# Nanobody variants against 2-iminobutanoate/2-iminopropanoate deaminase

Target, 2-iminobutanoate/2-iminopropanoate deaminase: MKVVATKKAPEALGPYSQGYVHNGIFYSAGQVPINPETGEVEAETIEGQADQVCRNLGAVLTEAGTSFDKVLKTTCFLADMGDFAAFNEVYAKYFTSKPARSCVAVKTLPKNVKCEVELIAVVGE

Starting nanobody, numbered sequentially: QVQLQESGGGLVQAGGSLRLSCAASGTDLSAFRRGWYRQAPGKEREFVATISAKGRTDYADSVKGRFTISRDNAKNTVYLQMNSLKPEDTAVYYCAVLDAITDEAVYWGQGTQVTVSS

Computed backbone of the complex, before any changes:
Amino acid sequence: MKVVATKKAPEALGPYSQGYVHNGIFYSAGQVPINPETGEVEAETIEGQADQVCRNLGAVLTEAGTSFDKVLKTTCFLADMGDFAAFNEVYAKYFTSKPARSCVAVKTLPKNVKCEVELIAVVGE
Amino acid sequence: QVQLQESGGGLVQAGGSLRLSCAASGTDLSAFRRGWYRQAPGKEREFVATISAKGRTDYADSVKGRFTISRDNAKNTVYLQMNSLKPEDTAVYYCAVLDAITDEAVYWGQGTQVTVSS
């Protein structure tokens, strides 16, 4: 197993990692809309937050040696399904290969953010 | 690994002031929320103050207006200025680093004793 760690996404200090590569598959932790340079949730809108999440995911994908077009599965957590259309508009700009997806609303998210996304991707090939 | 060391505790008369420091080593913590907690004898550890990477502060009601948290990222250090001290402020004070996502305290210092005499 290979641990994925980069300062270009929010660093993990708790009992978790940003992700792992094992047997040619990358498994990410969930990404929240924290700016890794400031440690803060800076965007106020779902569009801005979704964009920051996708940029954080891009950083961990690159560190893992893969890319958005190699993603097999995403799991998307929203604070409110009323945000789905706006979230989806941003999401579609990054996930052009149309990976398998679950998207659900949850009771709360860390730091009361509007969205969180995790993914699974192929490394290599 | 992250290591935290508190200093500046001691004995002080009620109404007095102390300044606590918490120096960190092992990694640059400038992007992380830092905090102070305290534990009085026979009581559970309780929240005192936190400071975000951008300097936003949050305080327990019992210390608002008397305590000030600050940070110096160049020194990887966080401070707690404690004014108008009361006997009920007597405790071991711990600094902590909070996880960026969960806000759980994940690294703790060893603690520094503050004793406020009547």
């Amino acid at each position: 197993m290979k641990v994925v760690a980069t300062k270009k996404a929010p660093e993990a200090l708790g009992p978790y990692s940003q992700g792992y590569v094992h047997n040619g598959i990358f498994y990410s932790a969930g990404q929240v809309p924290i700016n890794p340079e400031t440690g803060e949730v800076e965007a106020e809108t779902i569009e801005g937050q979704a964009d920051q999440v996708c940029r954080n995911l891009g950083a961990v994908l690159t560190e893992a040696g893969t890319s958005f077009d190699k993603v097999l599965k995403t799991t998307c957590f929203l604070a409110d399904m009323g945000d789905f259309a706006a979230f989806n508009e941003v999401y579609a700009k990054y996930f052009t290969s149309k990976p398998a997806r679950s998207c659900v609303a949850v009771k709360t998210l860390p730091k009361n953010v509007k969205c969180e996304v995790e993914l699974i991707a192929v490394v290599g090939e | 690994q992250v290591q935290l060391q508190e200093s500046g505790g001691g004995l002080v008369q009620a109404g007095g002031s102390l300044r606590l420091s918490c120096a960190a080593s092992g990694t640059d913590l400038s992007a992380f929320r830092r905090g102070w907690y305290r534990q009085a004898p026979g009581k559970e550890r309780e929240f005192v103050a936190t400071i975000s990477a951008k300097g936003r502060t949050d305080y327990a009601d019992s210390v608002k207006g008397r305590f000030t948290i600050s940070r110096d990222n160049a020194k990887n250090t966080v401070y707690l200025q404690m004014n108008s001290l009361k006997p009920e402020d007597t405790a071991v004070y711990y600094c902590a680093v909070l996880d960026a996502i969960t806000d759980e305290a994940v690294y703790w210092g060893q603690g520094t004793q503050v004793t406020v005499s009547s």

All structures and binding effects here come from computation, not measurement.

1. With D28T/A31P/A100L, the binder is expected to bind more tightly. In CDR3, Leu100 keeps alanine's backbone hydrogen bond to target Lys111 and adds nonpolar contact with target Pro10. In CDR1, Thr28 now grazes target Lys7, to which binder Thr27 gains a hydrogen bond, while Pro31 skims the target's Pro36–Gly39 stretch as alanine did. No mutation can be credited alone, and all three carry forward.

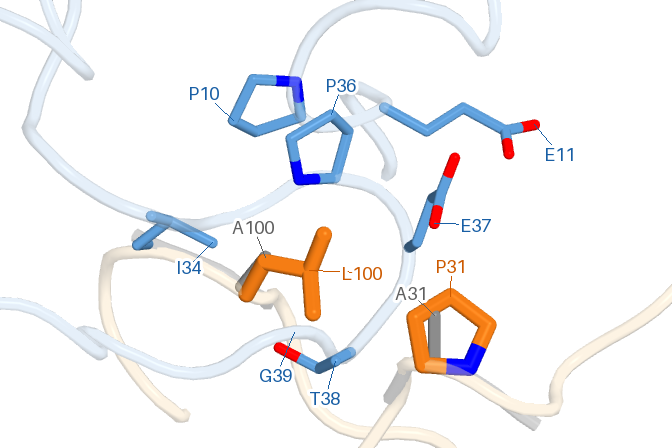
A100L and A31P near target Pro10 and Pro36–Gly39, with old side chains gray, new ones orange and target residues blue. Throughout, dashed lines are the polar contacts of just the one model drawn; the description keeps to bonds found in a majority of the models.

2. Relative to the running best, D99G/L100G/Y107H greatly weakens the predicted association. Binder Asp99 had hydrogen-bonded to target Tyr16 and the backbone of Leu13 and Gly14, while binder Leu100 and Tyr107 rested on target Pro10 and Leu13, respectively. The variant cannot be placed reliably. The glycines plausibly remove anchoring side chains and loosen CDR3.

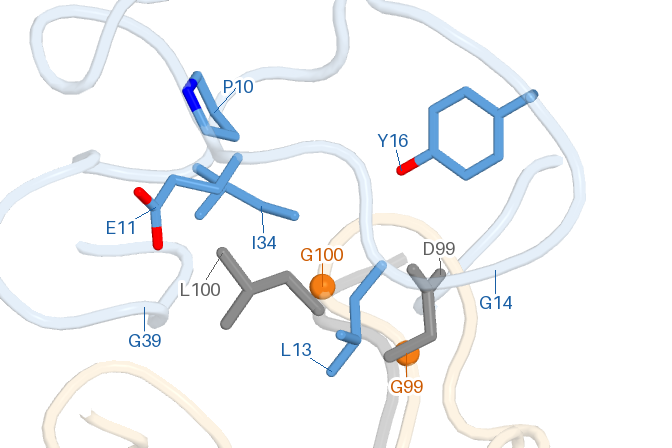
D99G and L100G beside target Pro10, Leu13, Gly14 and Tyr16.

3. Here's what A53G/Y107H does to this binder: it raises predicted affinity. His107 trades tyrosine's packing against target Leu13 for a hydrogen bond to that residue's backbone, a bond binder Asp99 gives up. Binder Val2 now covers the leucine, and binder Thr27 gains a hydrogen bond to target Glu11. Gly53, in CDR2, only brushes target Thr38. The rearrangement around target Leu13 may explain the gain, and both mutations carry forward.

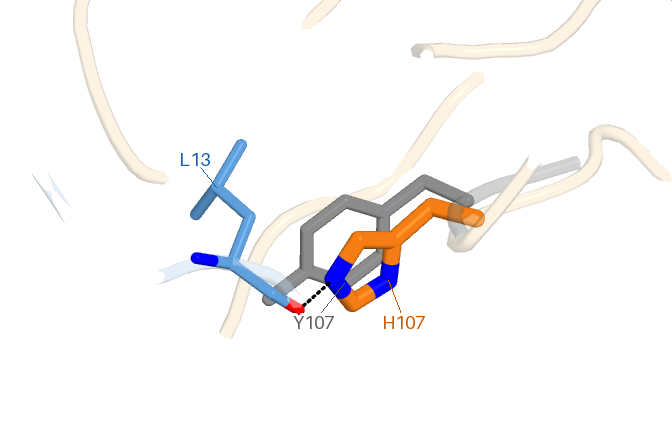
Y107H beside target Leu13.

4. The T28Y/D99Y variant is a drop, predicted to bind far worse. Binder Thr28 was peripheral, whereas Asp99 hydrogen-bonded to target Tyr16 and the Gly14 backbone. No dependable binding mode emerges, but a bulky ring probably cannot reproduce the compact carboxylate's bonds.

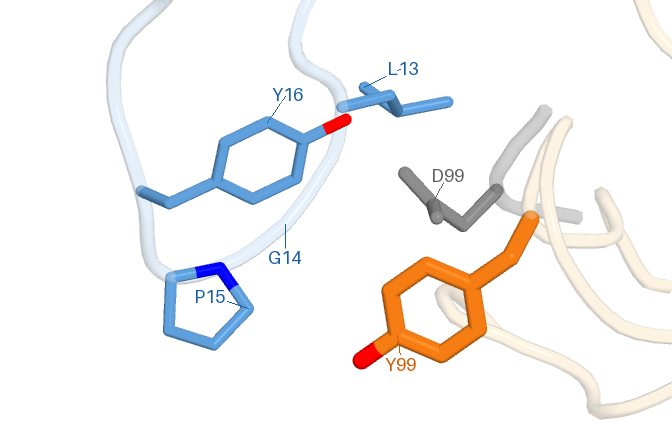
D99Y beside target Leu13, Gly14, Pro15 and Tyr16.

5. Change: D99G/L100V/H107S. Predicted effect on the binder's hold: far looser. The mutations remove the Asp99 carboxylate, shorten the side chain that met target Pro10 and replace the histidine bonded to the target Leu13 backbone. The new contacts are too uncertain to read, though losing Asp99 is again a suspect.

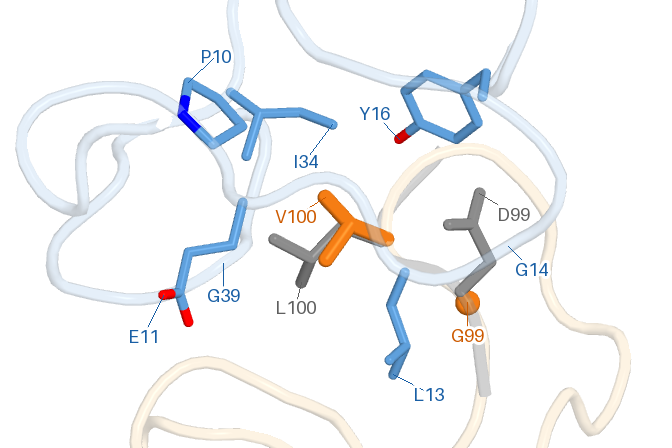
L100V and D99G near target Pro10, Gly14 and Tyr16.

6. The binder is modified through D99L/L100N, and its computed affinity falls sharply. Leucine cannot make aspartate's side-chain hydrogen bonds, and asparagine puts a polar amide where binder Leu100 met target Pro10. This reversal of polarity may be the trouble, but there is no trustworthy complex to confirm it.

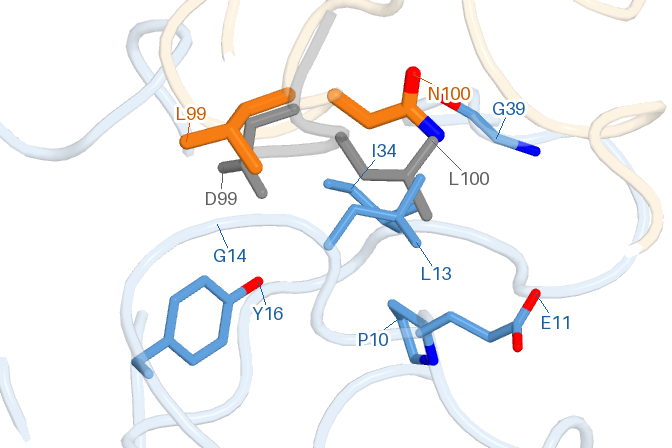
L100N and D99L near target Pro10, Gly14 and Tyr16.

7. With P31L/G53D/D99Y, the binder is expected to bind much less tightly. Binder Pro31 and Gly53 lay lightly against the target loop around Thr38, where nearby Glu37 and Glu40 could repel an added aspartate. The variant's placement is unresolved, as with the earlier D99Y variant, so the shared mutation may suffice to explain the loss.

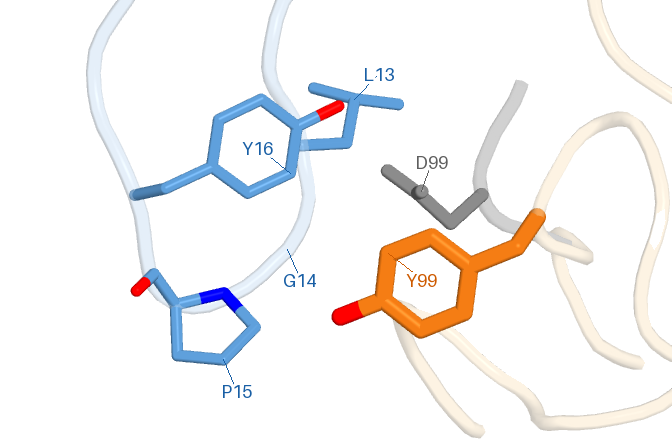
D99Y, overlaid on the earlier design's pose, beside target Leu13 through Tyr16.

8. Relative to the running best, K54S/L100I leaves the predicted association about the same. Ser54 gives up lysine's salt bridge to target Glu42 and its packing against Thr38, but both it and binder Ser52 gain hydrogen bonds to target Glu40. Ile100 retains leucine's contacts and also reaches target Ile34 and Gly39. Gains and losses may cancel, and neither mutation is kept.

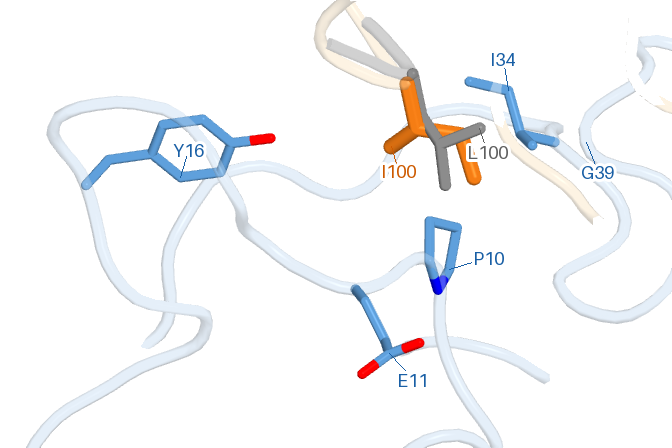
L100I among target Pro10, Tyr16, Ile34 and Gly39.

9. Here's what G53K/I101L/D103W does to this binder: it greatly lowers modelled affinity. Lys53 hydrogen-bonds to the target Glu37 backbone, Leu101 keeps isoleucine's contacts with target Tyr16, Val32 and Pro110, and Trp103 leans on target Lys111, which aspartate hardly reached. These local contacts do not explain the loss. Added bulk may shift the binder, since its Val2, Thr27 and Lys54 lose interactions with target Leu13, Glu11 and Glu40, respectively.

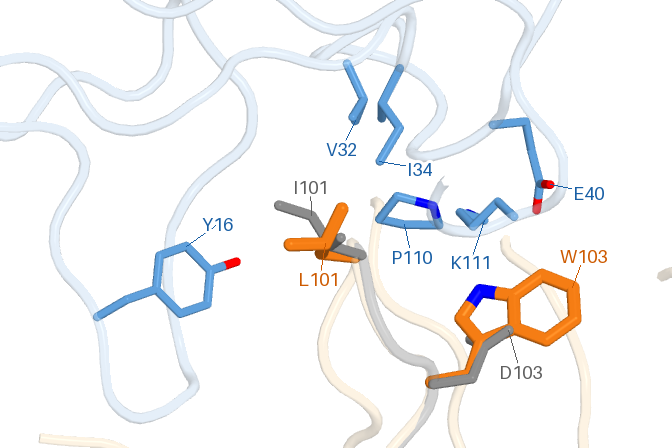
I101L and D103W near target Tyr16, Val32, Pro110 and Lys111.

10. The P31T/D99Q variant is a drop, expected to bind worse. Thr31 sits more firmly against target Thr38 than proline did, but Gln99 loses aspartate's hydrogen bonds and only skims target Leu13, Pro15 and Tyr16. Binder Val2, Thr27 and Ile101 also lose contacts. A longer, neutral amide seems a poor substitute for the carboxylate.

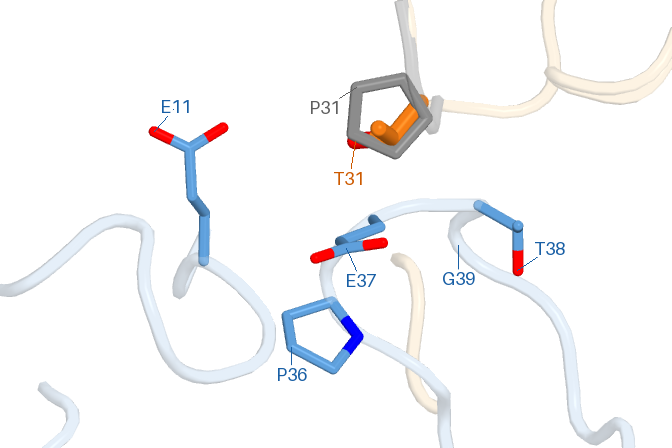
P31T beside target Glu11 and Pro36–Gly39.

11. Change: P31Y/D99Y/H107M. Computed effect on the binder's hold: much looser. Both binder residues that hydrogen-bonded to the target's Leu13–Gly14 backbone are replaced, and a large ring succeeds the lightly engaged Pro31. No credible docking results, consistent with the other D99Y variants.

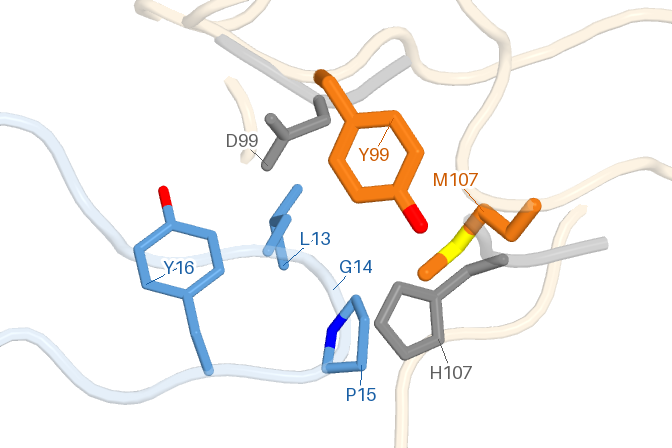
D99Y and H107M beside target Leu13 through Tyr16.

12. The binder is modified through D99L/H107L, and its predicted affinity falls steeply. Both leucines settle against target Leu13, with binder Leu99 also meeting target Gly14, but the hydrogen bonds from both positions vanish. Binder Val2, Thr27 and Ile101 lose contacts too. Nonpolar packing apparently cannot replace polar pairing with this loop.

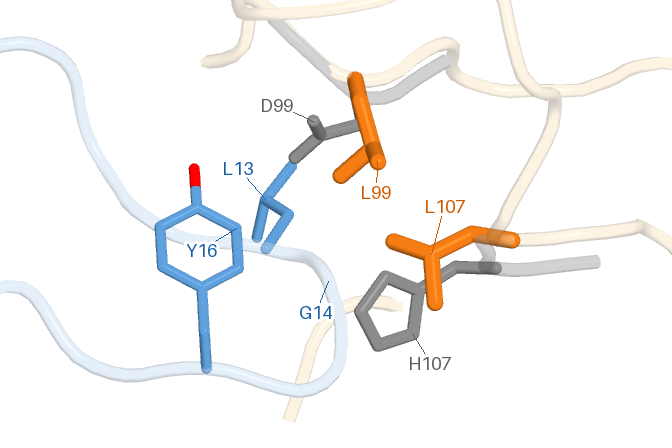
D99L and H107L beside target Leu13, Gly14 and Tyr16.

13. With T27S/F32L, the binder is expected to bind less tightly. Ser27 retains a hydroxyl yet loses threonine's hydrogen bonds to target Lys7 and Glu11. Binder Leu32 still meets target Leu13 but lacks phenylalanine's reach to Glu11. The bond to the target Leu13 backbone passes from binder His107 to Asp99, and binder Arg33 approaches the like-charged target Lys111. The smaller CDR1 side chains may support this loop less well.

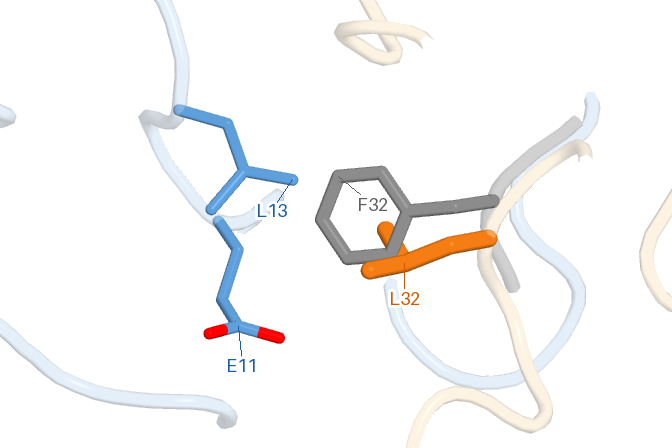
F32L beside target Glu11 and Leu13.

14. Relative to the running best, T27W/D99E weakens the modelled association. Trp27 exchanges threonine's hydrogen bonds for packing along target Glu11, Ala12 and Leu13. Glu99 still bonds to target Tyr16 but misses the Gly14 backbone, and binder His107 loses its backbone bond as well. Length may matter alongside charge at position 99, although the tryptophan confounds that reading.

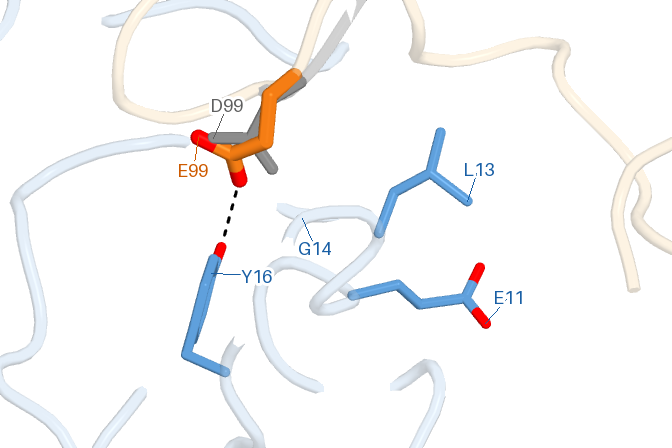
D99E beside target Glu11, Leu13, Gly14 and Tyr16.

15. Here's what L29V/V97L does to this binder: it lowers predicted affinity. Val29 loses leucine's faint contact with target Leu13, while Leu97 engages that residue more fully than valine did. Binder Val2 and His107 lose their interactions with it, although Asp99 regains its backbone bond, and binder Thr27 lets go of target Glu11. Extra bulk at position 97 may disturb the surrounding fit.

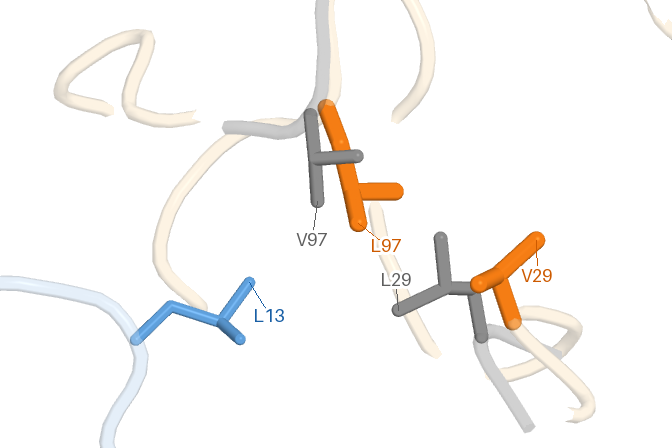
V97L and L29V around target Leu13.

16. The L100N/I101R variant is a drop, computed to bind worse. Asn100 keeps the backbone bond to target Lys111 but moves its packing from target Pro10 to Gly39. Arg101 still meets target Tyr16 and Pro110 and forms a salt bridge with Glu116, but leaves target Val32. Binder Val2 and Thr27 also lose contacts. The new ion pair apparently does not repay these losses.

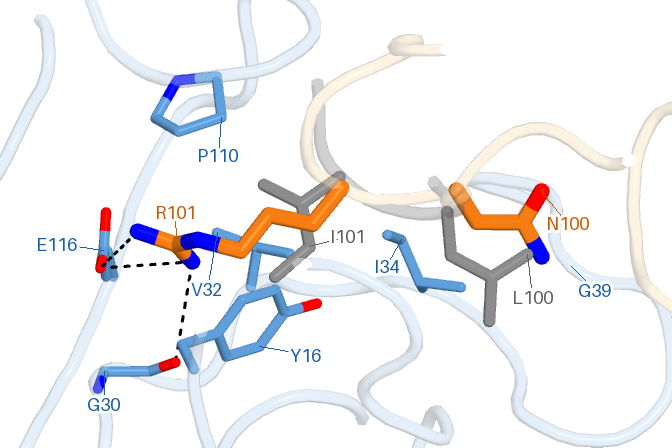
I101R and L100N near target Tyr16, Val32, Gly39, Pro110 and Glu116.

The best design overall is variant 3, carrying D28T/A31P/A53G/A100L/Y107H. It is predicted to bind far better than the starting nanobody, with moderate confidence in the modelled interface.

Final sequence: QVQLQESGGGLVQAGGSLRLSCAASGTTLSPFRRGWYRQAPGKEREFVATISGKGRTDYADSVKGRFTISRDNAKNTVYLQMNSLKPEDTAVYYCAVLDLITDEAVHWGQGTQVTVSS

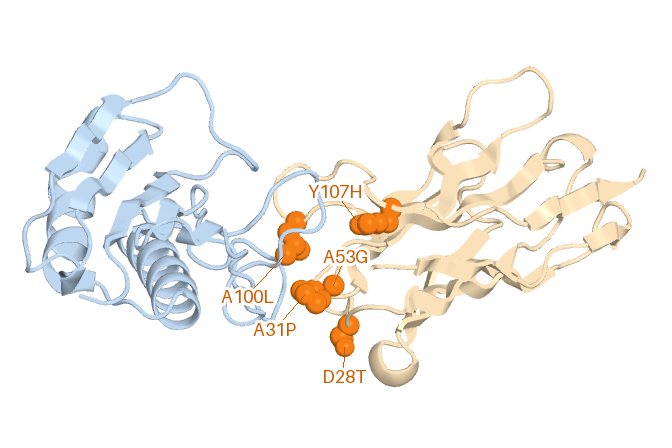
The final complex, with the target pale blue, the binder pale orange and side chains that differ from the start as orange spheres.

The predictions favor a binder that combines hydrogen bonds and nonpolar packing around the target's Pro10–Tyr16 loop. Binder Asp99 appears central, offering a short carboxylate to target Tyr16 and the Gly14 backbone. Every variant replacing it is predicted to bind worse, though none changes it alone. The favored polar partners also include binder His107 for the target Leu13 backbone and binder Thr27 for target Lys7 and Glu11.

For packing, the predictions favor binder Val2, Phe32 and Val106 around target Leu13, leucine or perhaps isoleucine at position 100 against target Pro10, and binder Ile101 against target Tyr16, Val32 and Pro110. Binder Lys54 pairs with target Glu42, though it seems more replaceable. The predictions argue against trading the loop's hydrogen bonds for hydrophobic bulk, shrinking positions 27 and 32 together, or making both 100 and 101 polar.